# Reading the interface between a minibinder and a restriction endonuclease

The starting design is a 64-residue minibinder that lays its second and third helices against a restriction endonuclease from Streptomyces.

Target sequence: MPSTHTLLHDPKGRIEAELPLDRGPHEGLVEAVLAWNGDVSPQATDCEQIALQLTGAARAVADDVRRAAALLPAEHPARALAEYVLEEADRRLAAGLEGTLGCAQGRARLVRELYGRLDRLAGLTPHTATAP

Starting binder sequence: SLSLEELAREFLALAEAYRKEGKPPELFVKIWLIRQRVRQKFGGTEEGREVLRYMKKTIRELVQ

Predicted complex (target, then binder):
């Protein structure tokens, strides 16, 4: 029988602190940024840092979307939709970074859209889905 | 500029306030910003990486 080498060696201290945050923390940041409605906006440098993080997150999720879409046949409609979404993401990310709450929120919405696309593609994975 | 220890203390205070005050979005953003500052300034040091591991674990807990 198969020996397991699936033991996750992502111990709390063996992965370098430079690794990106997981999906949970990124969705938390997205939610917080989009909910920011206070009278005082974050400083421009903070908005820039938030936008930089969310740009990196968007690119990482886009890569996951691309990989998930590639598991579908080339003519599958969901693959075509994913490729359209990825092209739009590239266009939006090519726009310059601004130190504004609006820019950070735009990047947050993009991350949320990409996670939604990723989830929809995952729902098409046959081994866990039952026929309708 | 703040030391690693001062940033870690501020992070913990913000995390506690976040839990106690019903998870206000502005506090989560401040928590995240402190982590990014530690990463930028101290991420090349072992002490900074120890703090960053703790911060990552704490943020995961906060978003559950």
């Amino acid at each position: 029988m198969p020996s397991t080498h699936t033991l996750l060696h992502d111990p709390k201290g063996r992965i370098e602190a430079e690794l990106p945050l997981d999906r949970g923390p990124h969705e938390g940041l997205v939610e917080a940024v989009l909910a920011w409605n206070g009278d005082v906006s974050p400083q421009a440098t903070d908005c820039e840092q938030i936008a930089l993080q969310l740009t990196g997150a968007a690119r990482a999720v886009a890569d996951d979307v691309r990989r998930a879409a590639a598991l579908l046949p080339a003519e599958h409609p969901a693959r075509a939709l994913a490729e359209y979404v990825l092209e739009e993401a590239d266009r939006r990310l090519a726009a310059g970074l601004e130190g504004t709450l609006g820019c950070a929120q735009g990047r947050a919405r993009l991350v949320r859209e990409l996670y939604g696309r990723l989830d929809r593609l995952a729902g098409l994975t046959p081994h866990t889905a039952t026929a309708p | 500029s703040l030391s690693l220890e001062e940033l870690a203390r501020e992070f913990l205070a913000l995390a506690e306030a976040y839990r106690k005050e019903g998870k206000p979005p502005e506090l989560f953003v401040k928590i995240w910003l402190i982590r990014q500052r530690v990463r930028q300034k101290f991420g090349g040091t072992e002490e900074g990486r120890e703090v960053l591991r703790y911060m990552k674990k704490t943020i995961r807990e906060l978003v559950q």

Helix 2 supplies most of the contacts. Its P25, F28, V29, W32 and L33 cover a largely nonpolar surface that includes target L21, L29, A32, W36 and I50, while binder Q36 and Q40 hydrogen-bond to target Q53 and Q49. Helix 3 follows the target from E16 to P25.

Nothing here is measured in a lab: the structures and the effect of every mutation are computed. Each round mutates the best binder so far, called the reference, and its mutations carry forward only if the variant becomes the new reference.

## The middle of helix 2

Round 1 changes L to Y at position 33 and R to V at position 53, which is predicted to impair binding severely. Binder L33 rests against target D46 and I50, whereas R53, on helix 3, only grazes target I15. The variant cannot be placed reliably, so its contacts are unknown.

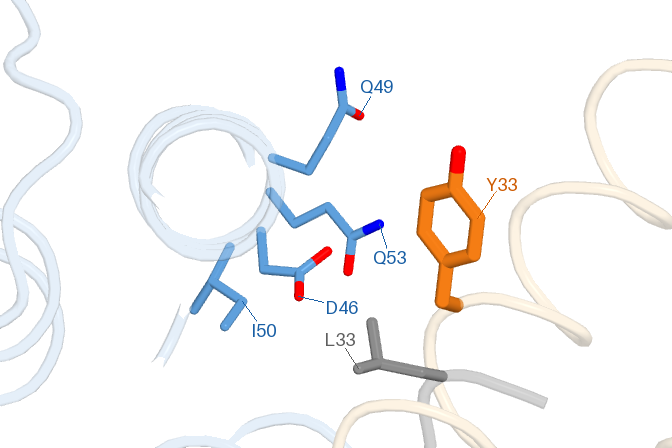
L to Y at position 33, with the old side chain gray, the new one orange and target D46, Q49, I50 and Q53 blue. Here and below, any dashes link polar atoms that lie close in one sampled model; the discussion ignores those that don't recur across predictions.

Round 2 pairs L to Y at position 33 with R to A at position 53, and affinity is estimated to be far below the reference's. Again no dependable binding position emerges. The shared tyrosine, perhaps too bulky for the leucine's space, is the natural suspect, but both rounds also remove binder R53.

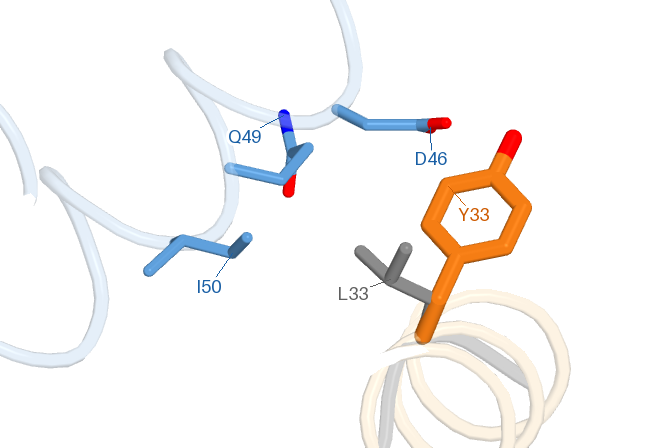
L to Y at position 33, laid onto the reference pose beside target D46, Q49 and I50.

For round 3, V to F at position 29 with R to H at position 39, predicted binding stays put, and so does the reference. The phenylalanine keeps target A32 and W36 and trades I50 for V33 and P42 as the binder shifts. The histidine loses the arginine's contact with target E18. Gains and losses may cancel, or neither may matter much.

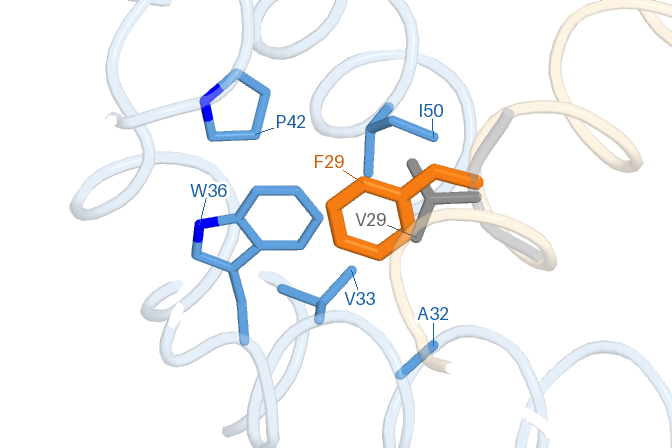
V to F at position 29, among target A32, V33, W36, P42 and I50.

In round 4, W to K at position 32 with R to Q at position 53 is expected to weaken binding greatly. Binder W32 lies against target L21, L29 and Q53, and the variant has no trustworthy placement. Burying a charge beside two leucines is plausibly costly, although the second mutation may contribute.

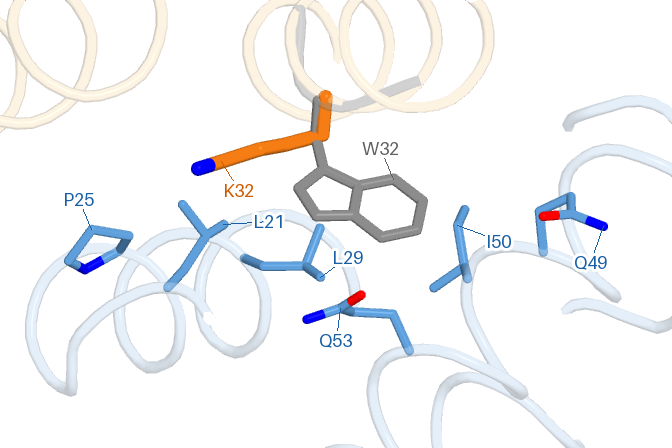
W to K at position 32, laid onto the reference pose near target L21, L29 and Q53.

## The edges of the interface

Round 5 changes Q to M at position 40, and estimated affinity is close to that of the reference, which stays. Methionine cannot maintain the hydrogen bond to target Q49, and the bond from binder Q36 to target Q53 also disappears. Both seem dispensable here, perhaps because water can satisfy the same polar groups.

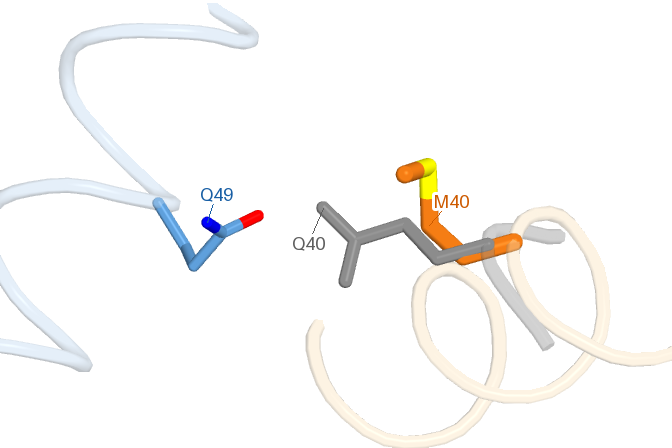
Q to M at position 40, beside target Q49.

With round 6, E to V at position 26 and V to Y at position 63, modelled binding goes down. Position 26 lets go of target W36. The tyrosine leaves the valine's site on target G24 and P25 to touch G28 and hydrogen-bond to E31. That bond apparently fails to repay the lost packing, though either mutation could be responsible.

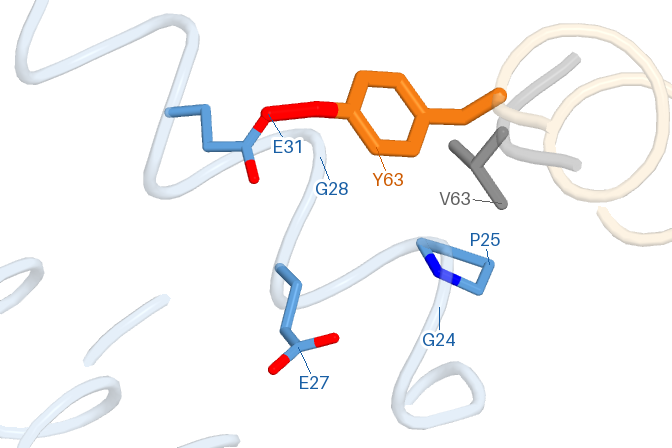
V to Y at position 63, with target G24, P25, E27, G28 and E31.

## Position 32 and the flanking contacts

Round 7 changes W to M at position 32 and Q to N at position 40, which is predicted to improve binding and gives a new reference. The binder shifts, with M32 touching target L29 and making a backbone hydrogen bond to target Q53, which loses its bond to binder Q36. The shorter N40 still bonds to target Q49. Flexible methionine may suit this altered seating.

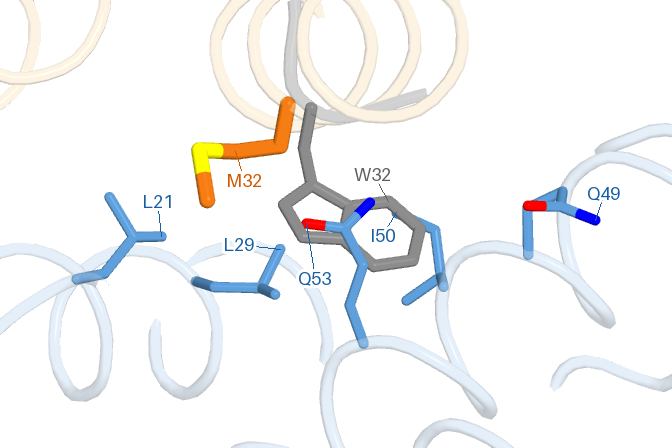
W to M at position 32, among target L21, L29, Q49, I50 and Q53.

Round 8 reverses one mutation, M to W at position 32, and affinity is estimated to be lower than the reference's. The ring touches target L21, P25, L29 and Q53, and a shift brings binder K56 and R60 onto target L21 and P25, but the backbone hydrogen bond is gone. Methionine is favored in this setting, so more contact need not mean a better fit.

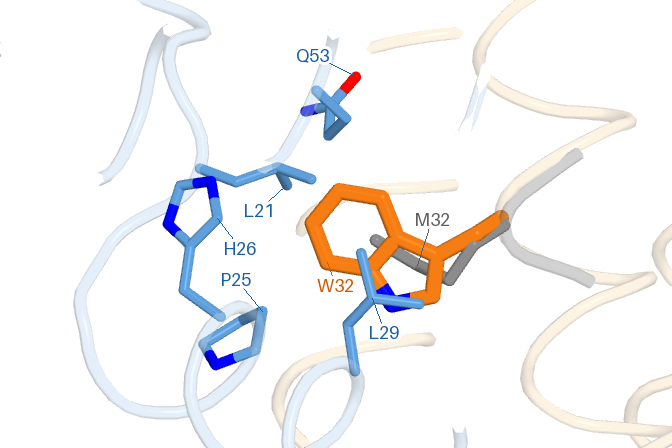
M to W at position 32, with target L21, P25, H26, L29 and Q53.

For round 9, K to Y at position 30 with R to E at position 60, computed binding goes up, and both mutations join the reference. Y30 reaches target W36, where the lysine had no stable partner. E60 gives up a salt bridge to target D22, sitting near that like charge while touching target P25. The binder shifts, and its K56 meets target L21. Aromatic packing may outweigh the repulsion, but neither mutation is tested alone.

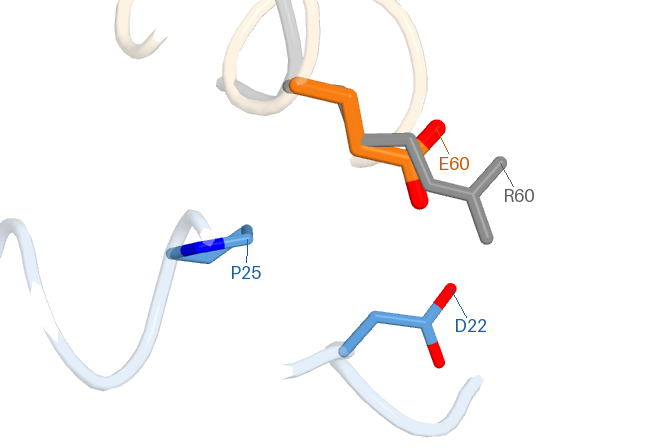
R to E at position 60, near target D22 and P25.

## The ends of the helices

In round 10, P to V at position 25 is predicted to impair binding sharply. Both side chains touch target A32 and A35, so the contacts do not explain the loss. Proline restricts the backbone and may help shape the start of helix 2.

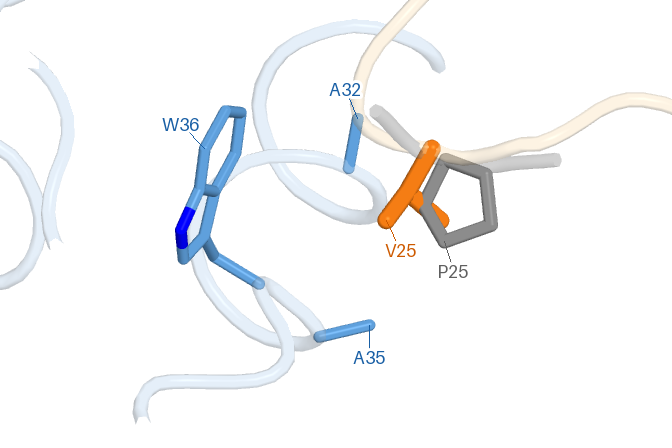
P to V at position 25, beside target A32, A35 and W36.

Round 11 combines K to L at position 41 with V to M at position 63, and estimated affinity falls below the reference's. Position 41 has no lasting target contact either way, and methionine meets target G24 and P25 just as valine does. The contacts leave the cause open.

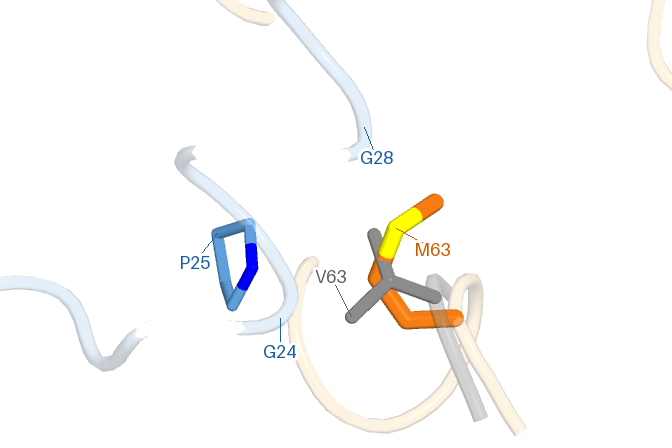
V to M at position 63, with target G24, P25 and G28.

## The surface around target L29 and Q53

With round 12, M to T at position 32 and Q to T at position 36, predicted binding drops steeply. The original residues engage target L29 and Q53, while the variant finds no reliable seat. Threonine is short and branches near the backbone, so two of them may cost both reach and helix stability.

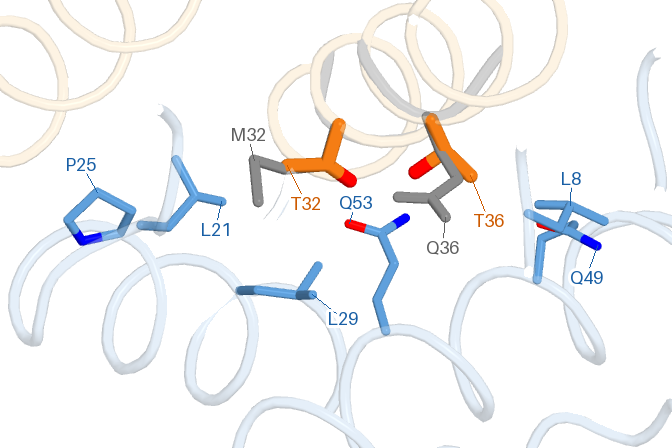
M to T at position 32 and Q to T at position 36, laid onto the reference pose near target L21, L29, Q49 and Q53.

Round 13 repeats M to W at position 32, which is now expected to improve binding and becomes the reference. The ring spreads across target L21, P25, H26 and L29, although binder N40 loses its bond to target Q49 and binder E60 leaves target P25. This variant differs from that of round 8 only by Y30 and E60, which may seat the binder so that tryptophan fits better. A mutation's value depends on the sequence around it.

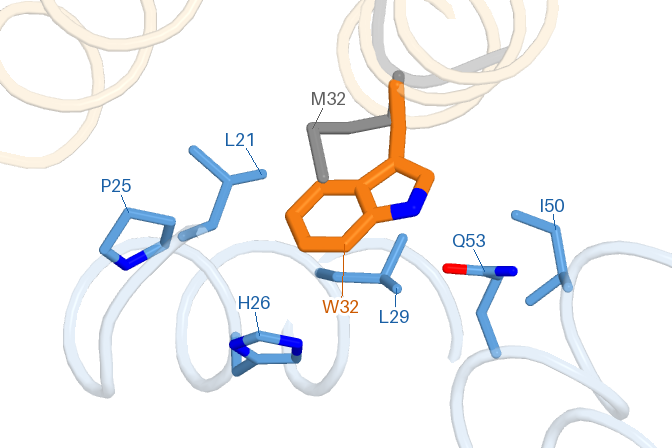
M to W at position 32, among target L21, P25, H26, L29, I50 and Q53.

## The target loop and the binder's framework

Round 14 changes R to Q at position 35 and E to F at position 60, and affinity is estimated to be far lower than the reference's. Binder R35 hydrogen-bonds to the backbone of target L19 and leans on L21, while glutamine does neither. F60 touches target P25, but the binder shifts: its W32 and K56 leave target L21, and K56 loses a bond to the backbone of target P20. Releasing this loop seems to outweigh any relief of charge repulsion.

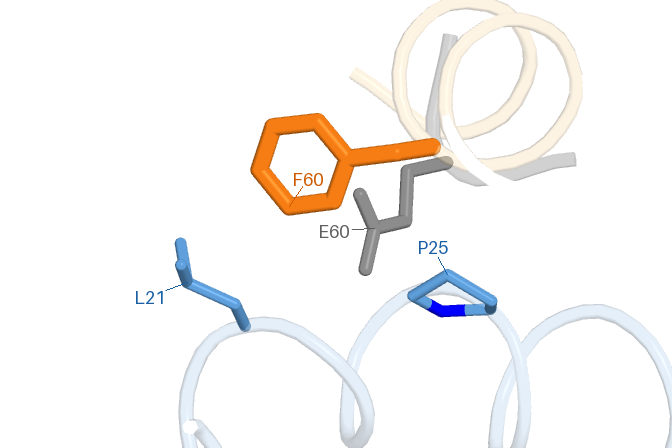
E to F at position 60, beside target L21 and P25.

For round 15, L to V at position 14 with G to S at position 43, modelled binding goes down. Neither original residue holds the target, and the serine merely brushes target E16. The contacts offer little explanation, though the mutations may disturb the binder's own helix 1 or the loop between helices 2 and 3.

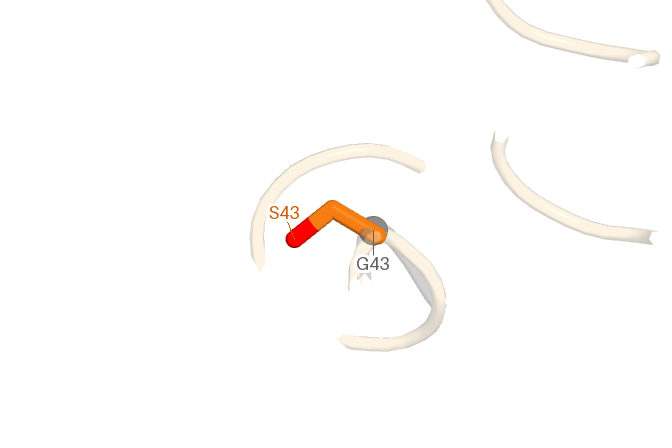
G to S at position 43, with the old binder laid onto the new pose and no target residue near enough to draw.

## Helix 2 opposite target Q49 and Q53

In round 16, Q to S at position 36 is predicted to weaken binding greatly. Glutamine both presses against target Q53 and hydrogen-bonds to it. Serine bonds to target Q49 instead, and binder R35 loses its bond to target L19. Since rounds 5 and 7 tolerate losing the bond from binder Q36, glutamine's length and packing may matter more than that bond alone.

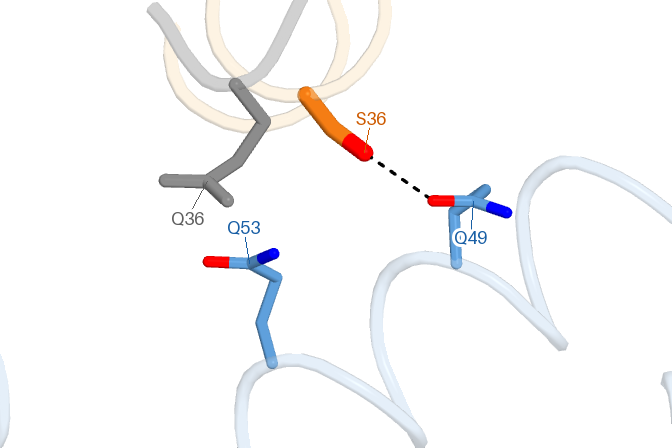
Q to S at position 36, with target Q49 and Q53.

Round 17 pairs W to H at position 32 with R to L at position 39, and estimated affinity is far below the reference's. Histidine keeps target L29 and bonds to Q53 but abandons L21, P25 and H26. The leucine grazes target L19, where arginine had no stable contact. As the binder shifts, its V29 gains target V33 and its Q36 stops packing against target Q53. The smaller, more polar ring is a likely cause, though it is not isolated.

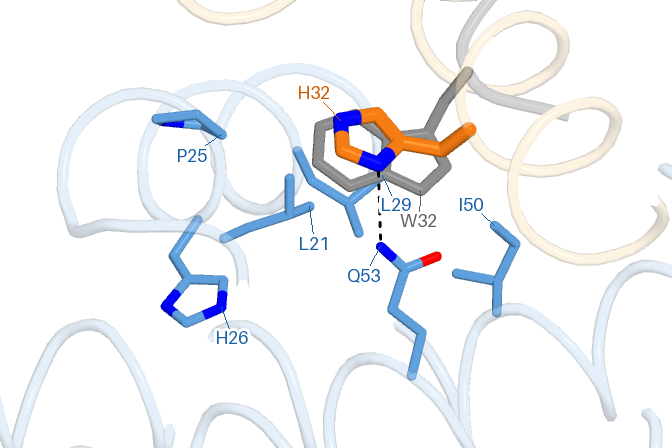
W to H at position 32, among target L21, P25, H26, L29, I50 and Q53.

## The whole interface

The best design is the round 13 variant, predicted to bind far better than the start, with a confidently modelled interface. It carries K to Y at position 30, Q to N at position 40 and R to E at position 60.

Final binder sequence: SLSLEELAREFLALAEAYRKEGKPPELFVYIWLIRQRVRNKFGGTEEGREVLRYMKKTIEELVQ

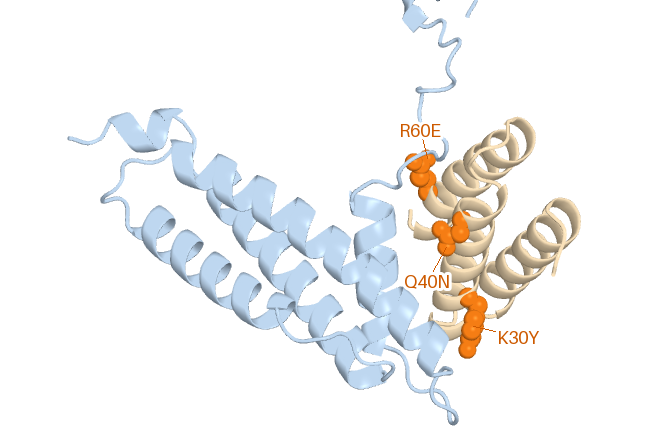
The final complex, with the target pale blue, the binder pale orange and the side chains that differ from the start as orange spheres.

The predictions favor a nonpolar face on helix 2: proline at 25, F28 and V29 around target A32, leucine at 33 against target I50, and a large hydrophobic residue at 32 over target L29. Tryptophan leads there when the binder also has Y30, against target W36, and E60, while methionine leads without that pair. Long polar side chains border this face, with binder Q36 on target Q53 and binder R35 and K56 holding the target loop from L19 to L21. Binder I59 and V63 cover target P25.

The predictions disfavor valine at 25 and serine at 36. On the weaker evidence of paired mutations, they also disfavor lysine, threonine or histidine at 32, tyrosine at 33, larger residues at 63, and changes that loosen the grip on the target loop.